User: The target is a HAD family hydrolase from Rhodobacterales: MKFDAVIFDLDGTLIDTEALGWQAGRRAFAEQGIDLEEDLFHQLVGRDKQTGGAIIRARYDDVDMAQIERRWAEIVGELYATDGIPHKPGLLDALAAVDAAGLPKAICTSSQQGEAELKMTATGLHSHFDVVVTVAHVENAKPAPEPYLLAAQQLGVAPGRALAFEDSETGAQAAFAAGLTVVQVPDVIPSSRRFAHFVADDLMAGLKWAGIIG

The starting nanobody, numbered sequentially along its chain, is: QVQLVETGGGLVQAGGSLRLSCAASGRTVRLYYMAWFRQAPGTEREFVALINWDGRTEYADSVKGRFVISRDNDKNMAYLQMNSLKSEDTAIYYCGAVRVLVLKLDSLLKLIPYWGQGTQVTVSS

Predicted complex (target, then binder):
Amino acid sequence: MKFDAVIFDLDGTLIDTEALGWQAGRRAFAEQGIDLEEDLFHQLVGRDKQTGGAIIRARYDDVDMAQIERRWAEIVGELYATDGIPHKPGLLDALAAVDAAGLPKAICTSSQQGEAELKMTATGLHSHFDVVVTVAHVENAKPAPEPYLLAAQQLGVAPGRALAFEDSETGAQAAFAAGLTVVQVPDVIPSSRRFAHFVADDLMAGLKWAGIIG
Amino acid sequence: QVQLVETGGGLVQAGGSLRLSCAASGRTVRLYYMAWFRQAPGTEREFVALINWDGRTEYADSVKGRFVISRDNDKNMAYLQMNSLKSEDTAIYYCGAVRVLVLKLDSLLKLIPYWGQGTQVTVSS
């Protein structure tokens, strides 16, 4: 077996939080009379709060940023509670395949701890993972390697023996810089291939490439 | 990187009380989960209590209502107040610290990277 552990990004990789983020964002901006443009929403994906705020203010005049941030988060939480968060294609089959291979699993996410807990509850994923590294657990967030180094350390594996799944360039860069083997499963934005050892259409294809399943 | 030292153990009669302390050094533990485990002779370490960085607590069923975990982040300390002690509470008590979110309590033992050397609690009848 080439790998001793599998470490997954959460949003866009295991669960389809972007669709709910889009719905919530449209509602939050509509409360201020703004029709949120889909191309602008896509520019916000994977960005930190400061960068995202600058993008929003550059496009729209007179935005109450504090209210947008609050309302967007509240509406996302309501959607999680009422509608749940969809799994990405093949998620449960992928987790079962990793389990059948006898490999430990962790999540490495840019979410805050409370948000990660909410997402794990809303998707039923908490029983599948022992540990989650969140942005609260590191000094240096993705694309720095620290989150993936910490996840590998917690699983008791060398980074060079860990397989990472990521959807984003920022996350793929973090895993790559940490020395993991990186499978990128792009969500919205195509892979540059700069930080991926393999670009897969879905989780199962990545596991097959990695030799975890036949 | 984090060193943990337990104190406060000793001999106590059943029904009595003890307060254990866990002093952390090397790094602040304010963002860490702090836990107490115990081990009686011939057994595996078992979970006693956990306190999250935000103050939420978890307890083993066998100690609920009798033990209270707390923390003092200014002093870089965690505590375990043990009341109504029983002979079956006799064990070496270990303080542990972990930085990451642990989703399953029964996985906590294997995920804690920092442990103290332990302090003996002996409850006599």
């Amino acid at each position: 077996m080439k790998f001793d552990a599998v470490i997954f990004d959460l949003d866009g990789t295991l669960i389809d939080t972007e669709a709910l983020g889009w719905q919530a964002g449209r509602r939050a901006f509509a409360e201020q009379g703004i029709d949120l443009e889909e191309d602008l929403f896509h520019q916000l994906v994977g960005r930190d709060k400061q960068t995202g705020g600058a993008i929003i203010r550059a496009r729209y005049d007179d935005v109450d940023m504090a209210q947008i941030e609050r309302r967007w988060a509240e509406i996302v939480g309501e959607l999680y509670a009422t509608d749940g968060i969809p799994h990405k294609p093949g998620l449960l089959d992928a987790l079962a395949a990793v389990d059948a291979a006898g490999l430990p699993k962790a999540i490495c996410t840019s979410s805050q701890q409370g948000e990660a807990e909410l997402k794990m509850t809303a998707t039923g994923l908490h029983s599948h993972f022992d540990v989650v590294v969140t942005v609260a657990h590191v000094e240096n967030a993705k694309p720095a390697p620290e989150p993936y180094l910490l996840a590998a350390q917690q699983l008791g594996v060398a980074p060079g023996r860990a397989l990472a799944f990521e959807d984003s360039e920022t996350g793929a860069q973090a895993a790559f810089a940490a020395g993991l083997t990186v499978v990128q499963v792009p969500d919205v934005i195509p892979s540059s291939r700069r930080f991926a050892h393999f670009v897969a259409d879905d989780l199962m294809a990545g596991l097959k490439w990695a030799g975890i399943i036949g | 990187q984090v060193q943990l030292v337990e104190t406060g153990g000793g001999l106590v009669q059943a029904g009595g009380s003890l307060r254990l302390s866990c002093a952390a050094s090397g790094r602040t533990v304010r963002l860490y989960y702090m836990a107490w485990f115990r081990q009686a002779p011939g057994t595996e370490r078992e979970f006693v209590a956990l306190i999250n960085w935000d103050g939420r607590t978890e307890y083993a069923d066998s100690v609920k209502g009798r033990f209270v975990i707390s923390r003092d982040n200014d002093k870089n300390m965690a505590y375990l107040q043990m009341n109504s002690l029983k002979s079956e509470d006799t064990a070496i008590y270990y303080c542990g610290a972990v930085r990451v979110l642990v989703l399953k309590l029964d996985s906590l033992l294997k995920l804690i990277p920092y442990w103290g050397q332990g302090t003996q609690v002996t409850v006599s009848s």

All structures and binding outcomes here are computer predictions rather than measurements. What does the binder mutation L111P do?

Model: It is predicted to be damaging. Leu111, in CDR3, rests against target Asp130 and Val131, and the proline variant has no reliable pose. Proline may restrict the loop's backbone while offering less side chain to cover that patch.

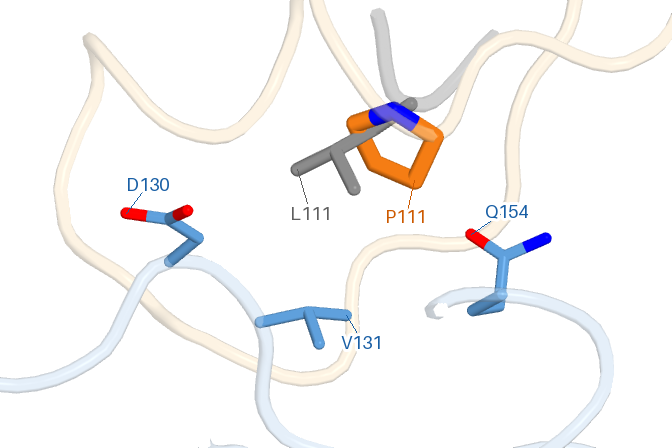
L111P is overlaid on the parent's pose near target Asp130, Val131 and Gln154, with the old side chain gray, the new one orange and target residues blue. Only one of the repeated predictions is pictured each time, with dashes for its possible hydrogen bonds; the description keeps to bonds found in a majority of the models.

User: What about V98S with L103F, both in CDR3?

Model: The pair ranks worse than the parent. Binder Val98 only grazes target Gln154, whereas Leu103 nestles against target His126, Phe129 and Val132 and shares a backbone hydrogen bond with Asp130. A phenyl ring might crowd that site, but the variant's placement is uncertain and neither mutation is isolated.

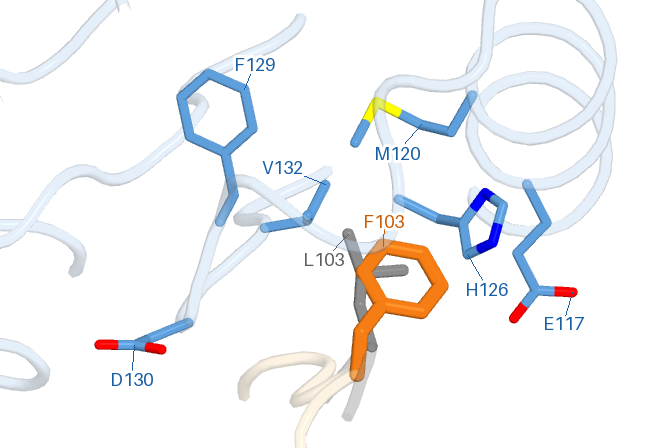
L103F is shown among target Glu117, Met120, His126, Phe129, Asp130 and Val132.

User: How does P113N fare?

Model: It is expected to help, and this variant becomes the parent. Binder Pro113, in CDR3, scarcely reaches target Gln154, while asparagine forms a hydrogen bond with it, plausibly explaining the gain. Other contacts shift: binder Leu101 picks up target Ala116, binder Leu103 trades target Phe129 for Glu117, and binder Val100 loses target Val131 and Leu150.

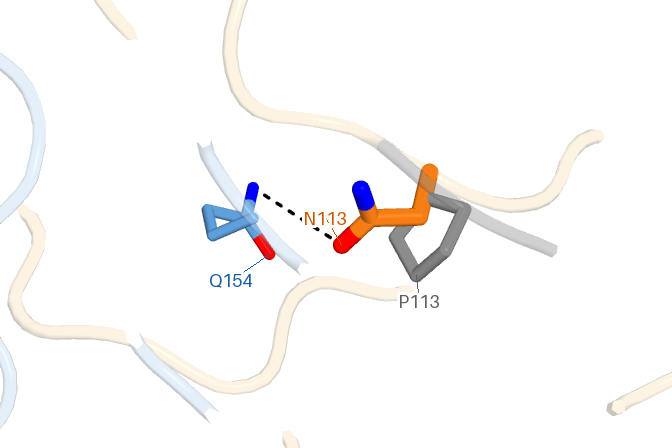
P113N is shown beside target Gln154.

User: And V100M?

Model: Computed binding goes down sharply. Val100, in CDR3, lies against target Gln154 in the parent. Methionine yields no dependable pose, so it is only an inference that this spot prefers a short, branched side chain to a long, flexible one.

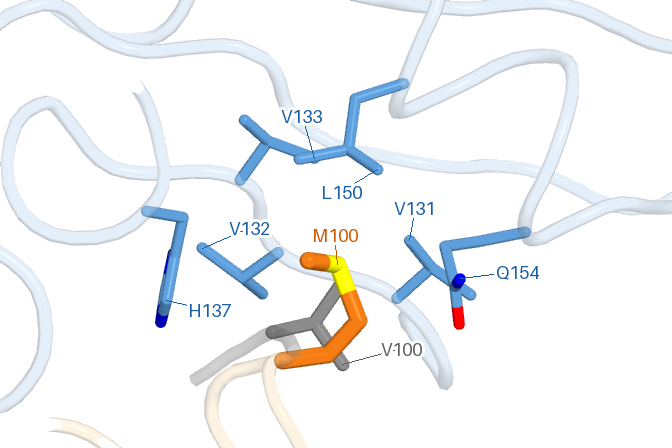
V100M is shown with target Val131, Val132, Val133, His137, Leu150 and Gln154.

User: What happens with L103I?

Model: It ranks far worse. Binder Leu103 fits against target Glu117, Met120 and His126, and the isoleucine variant cannot be placed with confidence. These side chains are equal in size and both nonpolar, which suggests that the position of the branch matters.

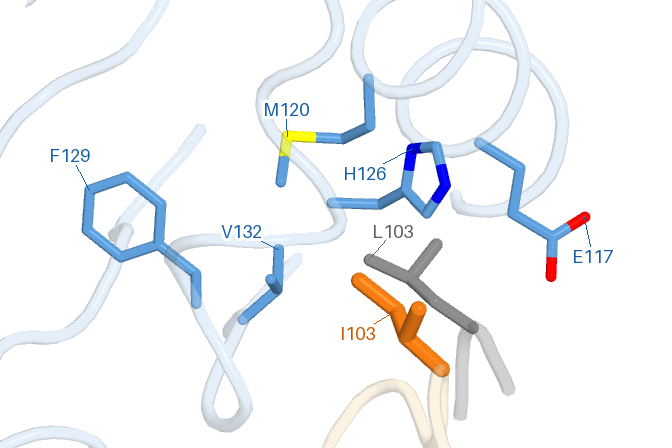
L103I is shown among target Glu117, Met120, His126, Phe129 and Val132.

User: What does the step to K110H bring?

Model: It is predicted to destabilize the complex greatly. Lys110, in CDR3, leans on target Asp130 and forms a salt bridge with it. Histidine is shorter and mostly uncharged at neutral pH, so it probably cannot keep that pairing, though its own contacts are unresolved.

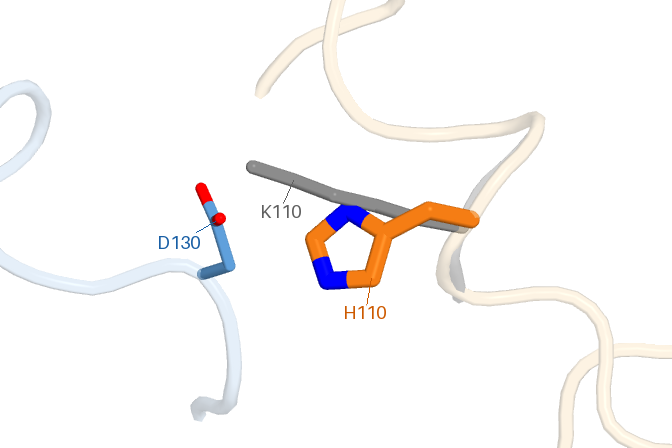
K110H is overlaid on the parent's pose beside target Asp130.

User: How about N113Q?

Model: This mutation is expected to hurt. Binder Asn113 hydrogen-bonds to target Gln154, and no clear pose emerges with glutamine. The amide is retained, but an extra methylene may put it out of position.

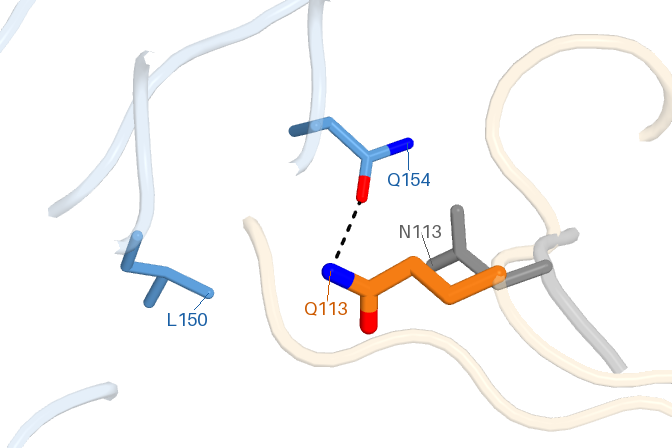
N113Q is shown near target Leu150 and Gln154.

User: And S107D?

Model: It is predicted to be severely damaging. Ser107, in CDR3, touches target Asp130 and hydrogen-bonds to it. The variant's geometry is uncertain, but repulsion between neighboring carboxylates is a likely cause.

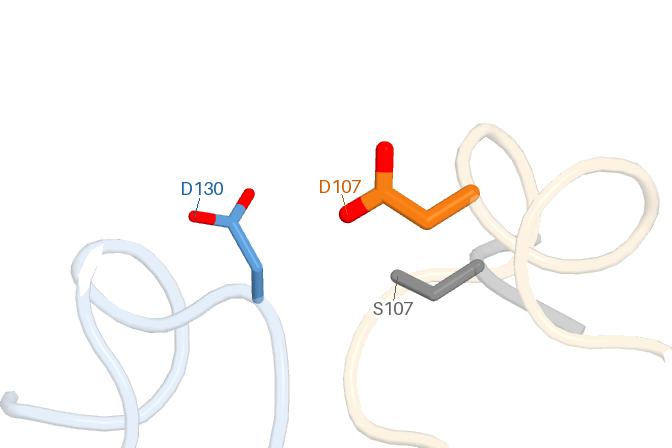
S107D is shown beside target Asp130.

User: What do V102E and L103F do together?

Model: They rank far worse, with no trustworthy pose. Binder Val102, in CDR3, has no consistent target contact, while Leu103 meets target Glu117, Met120 and His126. Phenylalanine may fit poorly, or glutamate may be unwelcome near the target's acidic residues. L103F appears in both this pair and the earlier one but never alone, so its share is unknown.

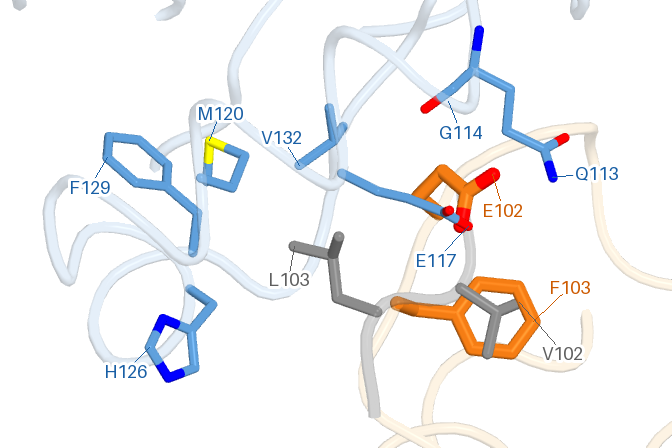
V102E and L103F are overlaid on the parent's pose near target Gln113, Glu117, Met120, His126 and Phe129.

User: What is the effect of R56Y, in CDR2?

Model: Computed binding goes down steeply. Binder Arg56 forms a salt bridge with target Glu117, on a helix. Tyrosine lacks the positive charge, which probably accounts for the loss, although the variant has no settled placement.

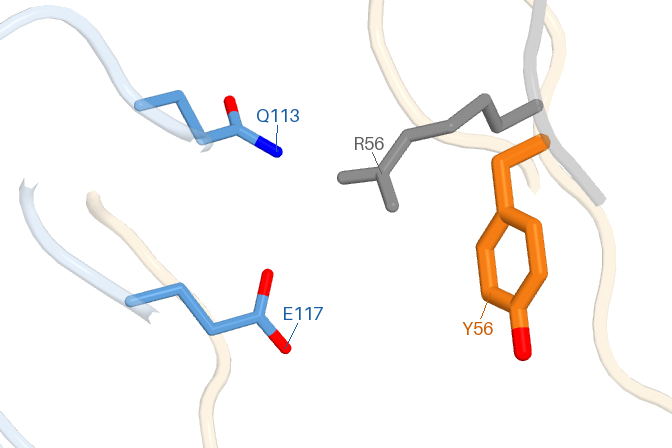
R56Y is shown with target Gln113 and Glu117.

User: And W53T, in the same loop?

Model: It is predicted to be highly advantageous and is carried into the new parent. Threonine hydrogen-bonds to target Gln113, as tryptophan does. Meanwhile binder Leu31, in CDR1, gains contact with target His137, Val138 and Glu139. Removing the bulky ring may let CDR1 settle closer without sacrificing the polar link.

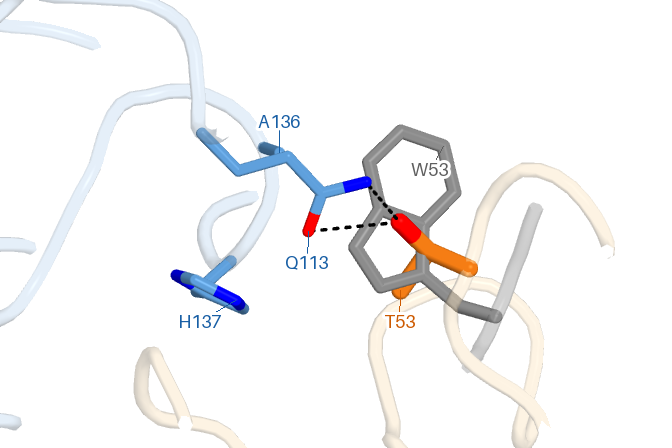
W53T is shown near target Gln113, Ala136 and His137.

User: What comes of L31Q with L111R?

Model: This step is expected to hurt badly. In the parent, binder Leu31 covers target His137, Val138 and Glu139, and the backbone of binder Leu111 hydrogen-bonds to target Gln154. Swapping both leucines for polar residues may weaken nonpolar packing, but the variant has no reliable pose and either mutation could be responsible.

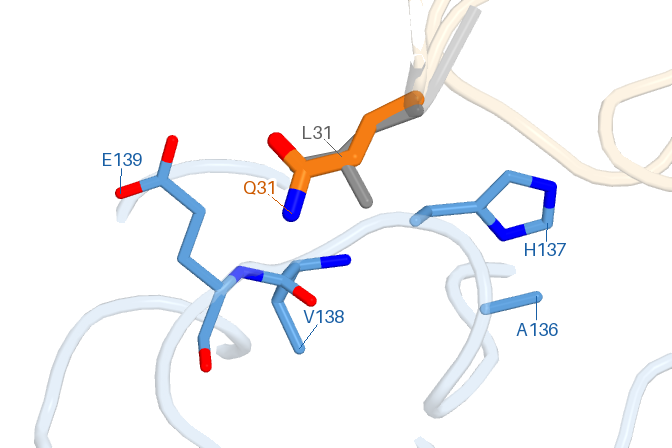
L31Q is shown beside target Ala136, His137, Val138 and Glu139.

User: How does T53K compare with the parent?

Model: It ranks worse, so Thr53 stays. Lysine loses the hydrogen bond to target Gln113 and merely brushes Ala136. The backbone of binder Leu101 gains a hydrogen bond to target His137, apparently too little to compensate. Among tryptophan, threonine and lysine, the small polar residue seems to fit best.

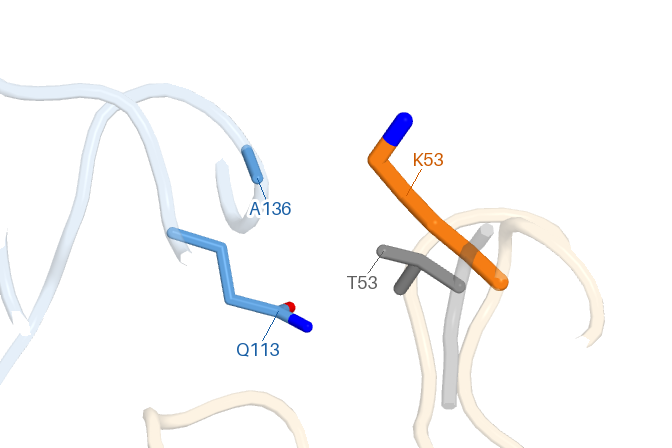
T53K is shown with target Gln113 and Ala136.

User: What about Y33N with L111F?

Model: Together they are predicted to stabilize the complex, and both are kept. In CDR1, Asn33 retains tyrosine's hydrogen bond to target Gln113 but gives up its contact with His137. Binder Phe111 keeps the backbone hydrogen bond to target Gln154 and adds packing against Asp130 and Val131.

Elsewhere, binder Asn52 reaches target Gln113 and binder Val100 gains target Val131 and Val133, while binder Arg99 and Leu103 stop packing against target His137 and Glu117, respectively. The phenyl ring may cover its patch better than leucine, but neither mutation can take the credit alone.

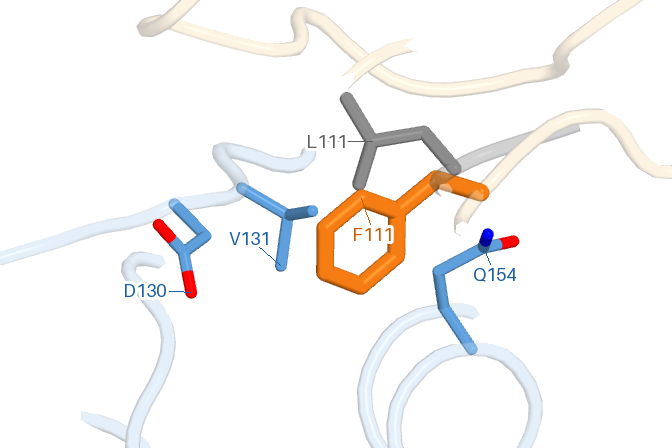
L111F is shown near target Asp130, Val131 and Gln154.

User: And V100L with L101R?

Model: This pair ranks far worse. Binder Val100 sits among target Val131, Val133, Leu150 and Gln154. Its CDR3 neighbor Leu101 contacts target Gln113, Glu117, Val132 and Thr134, and pairs its backbone with that of Val132, in a strand. Added bulk and charge could disturb this close fit, though the variant's pose is unresolved and the two effects cannot be separated.

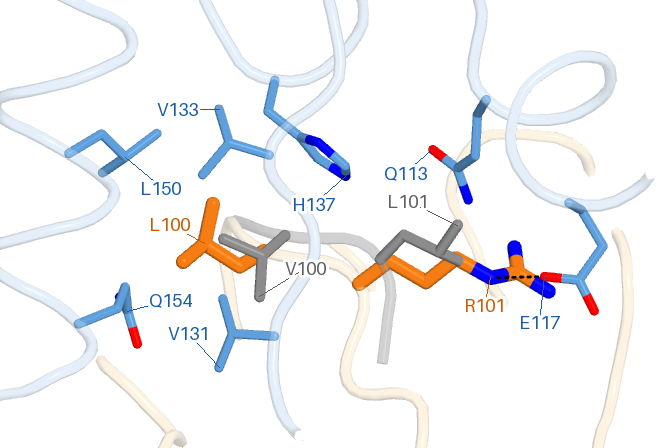
V100L and L101R are shown among target Gln113, Glu117, Val131, Val133, His137, Leu150 and Gln154.

User: Which design ranks best overall?

Model: The one carrying Y33N, W53T, L111F and P113N. It ranks far better than the start, and its interface is predicted with confidence.

Its sequence is: QVQLVETGGGLVQAGGSLRLSCAASGRTVRLYNMAWFRQAPGTEREFVALINTDGRTEYADSVKGRFVISRDNDKNMAYLQMNSLKSEDTAIYYCGAVRVLVLKLDSLLKFINYWGQGTQVTVSS

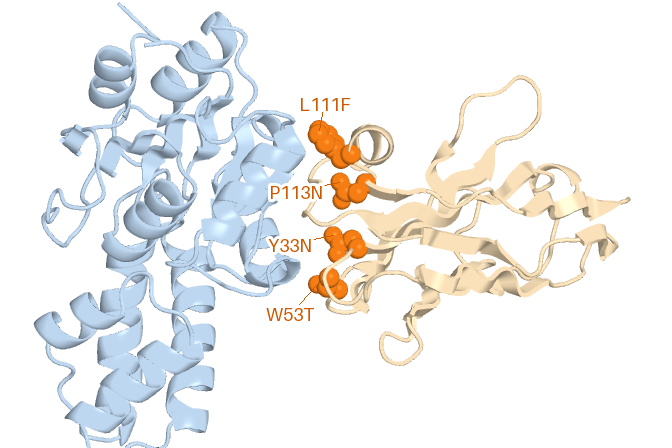
The whole final complex is shown with the target pale blue, the binder pale orange and the side chains that differ from the start as orange spheres.

User: What does this target want from a binder?

Model: The predictions favor a nonpolar CDR3 core of Val100, Leu101 and Leu103, with backbone hydrogen bonds to target Val132 and Asp130. Nonpolar side chains also suit the flanks: binder Leu31 against target His137 through Glu139, and binder Phe111 over target Asp130 and Val131.

Compact polar residues are favored at binder positions 33 and 53, bonding to target Gln113, and at binder position 113, bonding to target Gln154. Positive charges complement the acidic surface, with binder Arg56, Arg99 and Lys104 meeting target Glu117, Glu146 and Asp130, respectively.

The predictions argue against methionine at binder position 100, isoleucine at 103, proline at 111, longer side chains at 53 or 113, and losing the charge at 56. They also disfavor aspartate at 107 and histidine at 110, although those binder positions are not among the final design's contacts.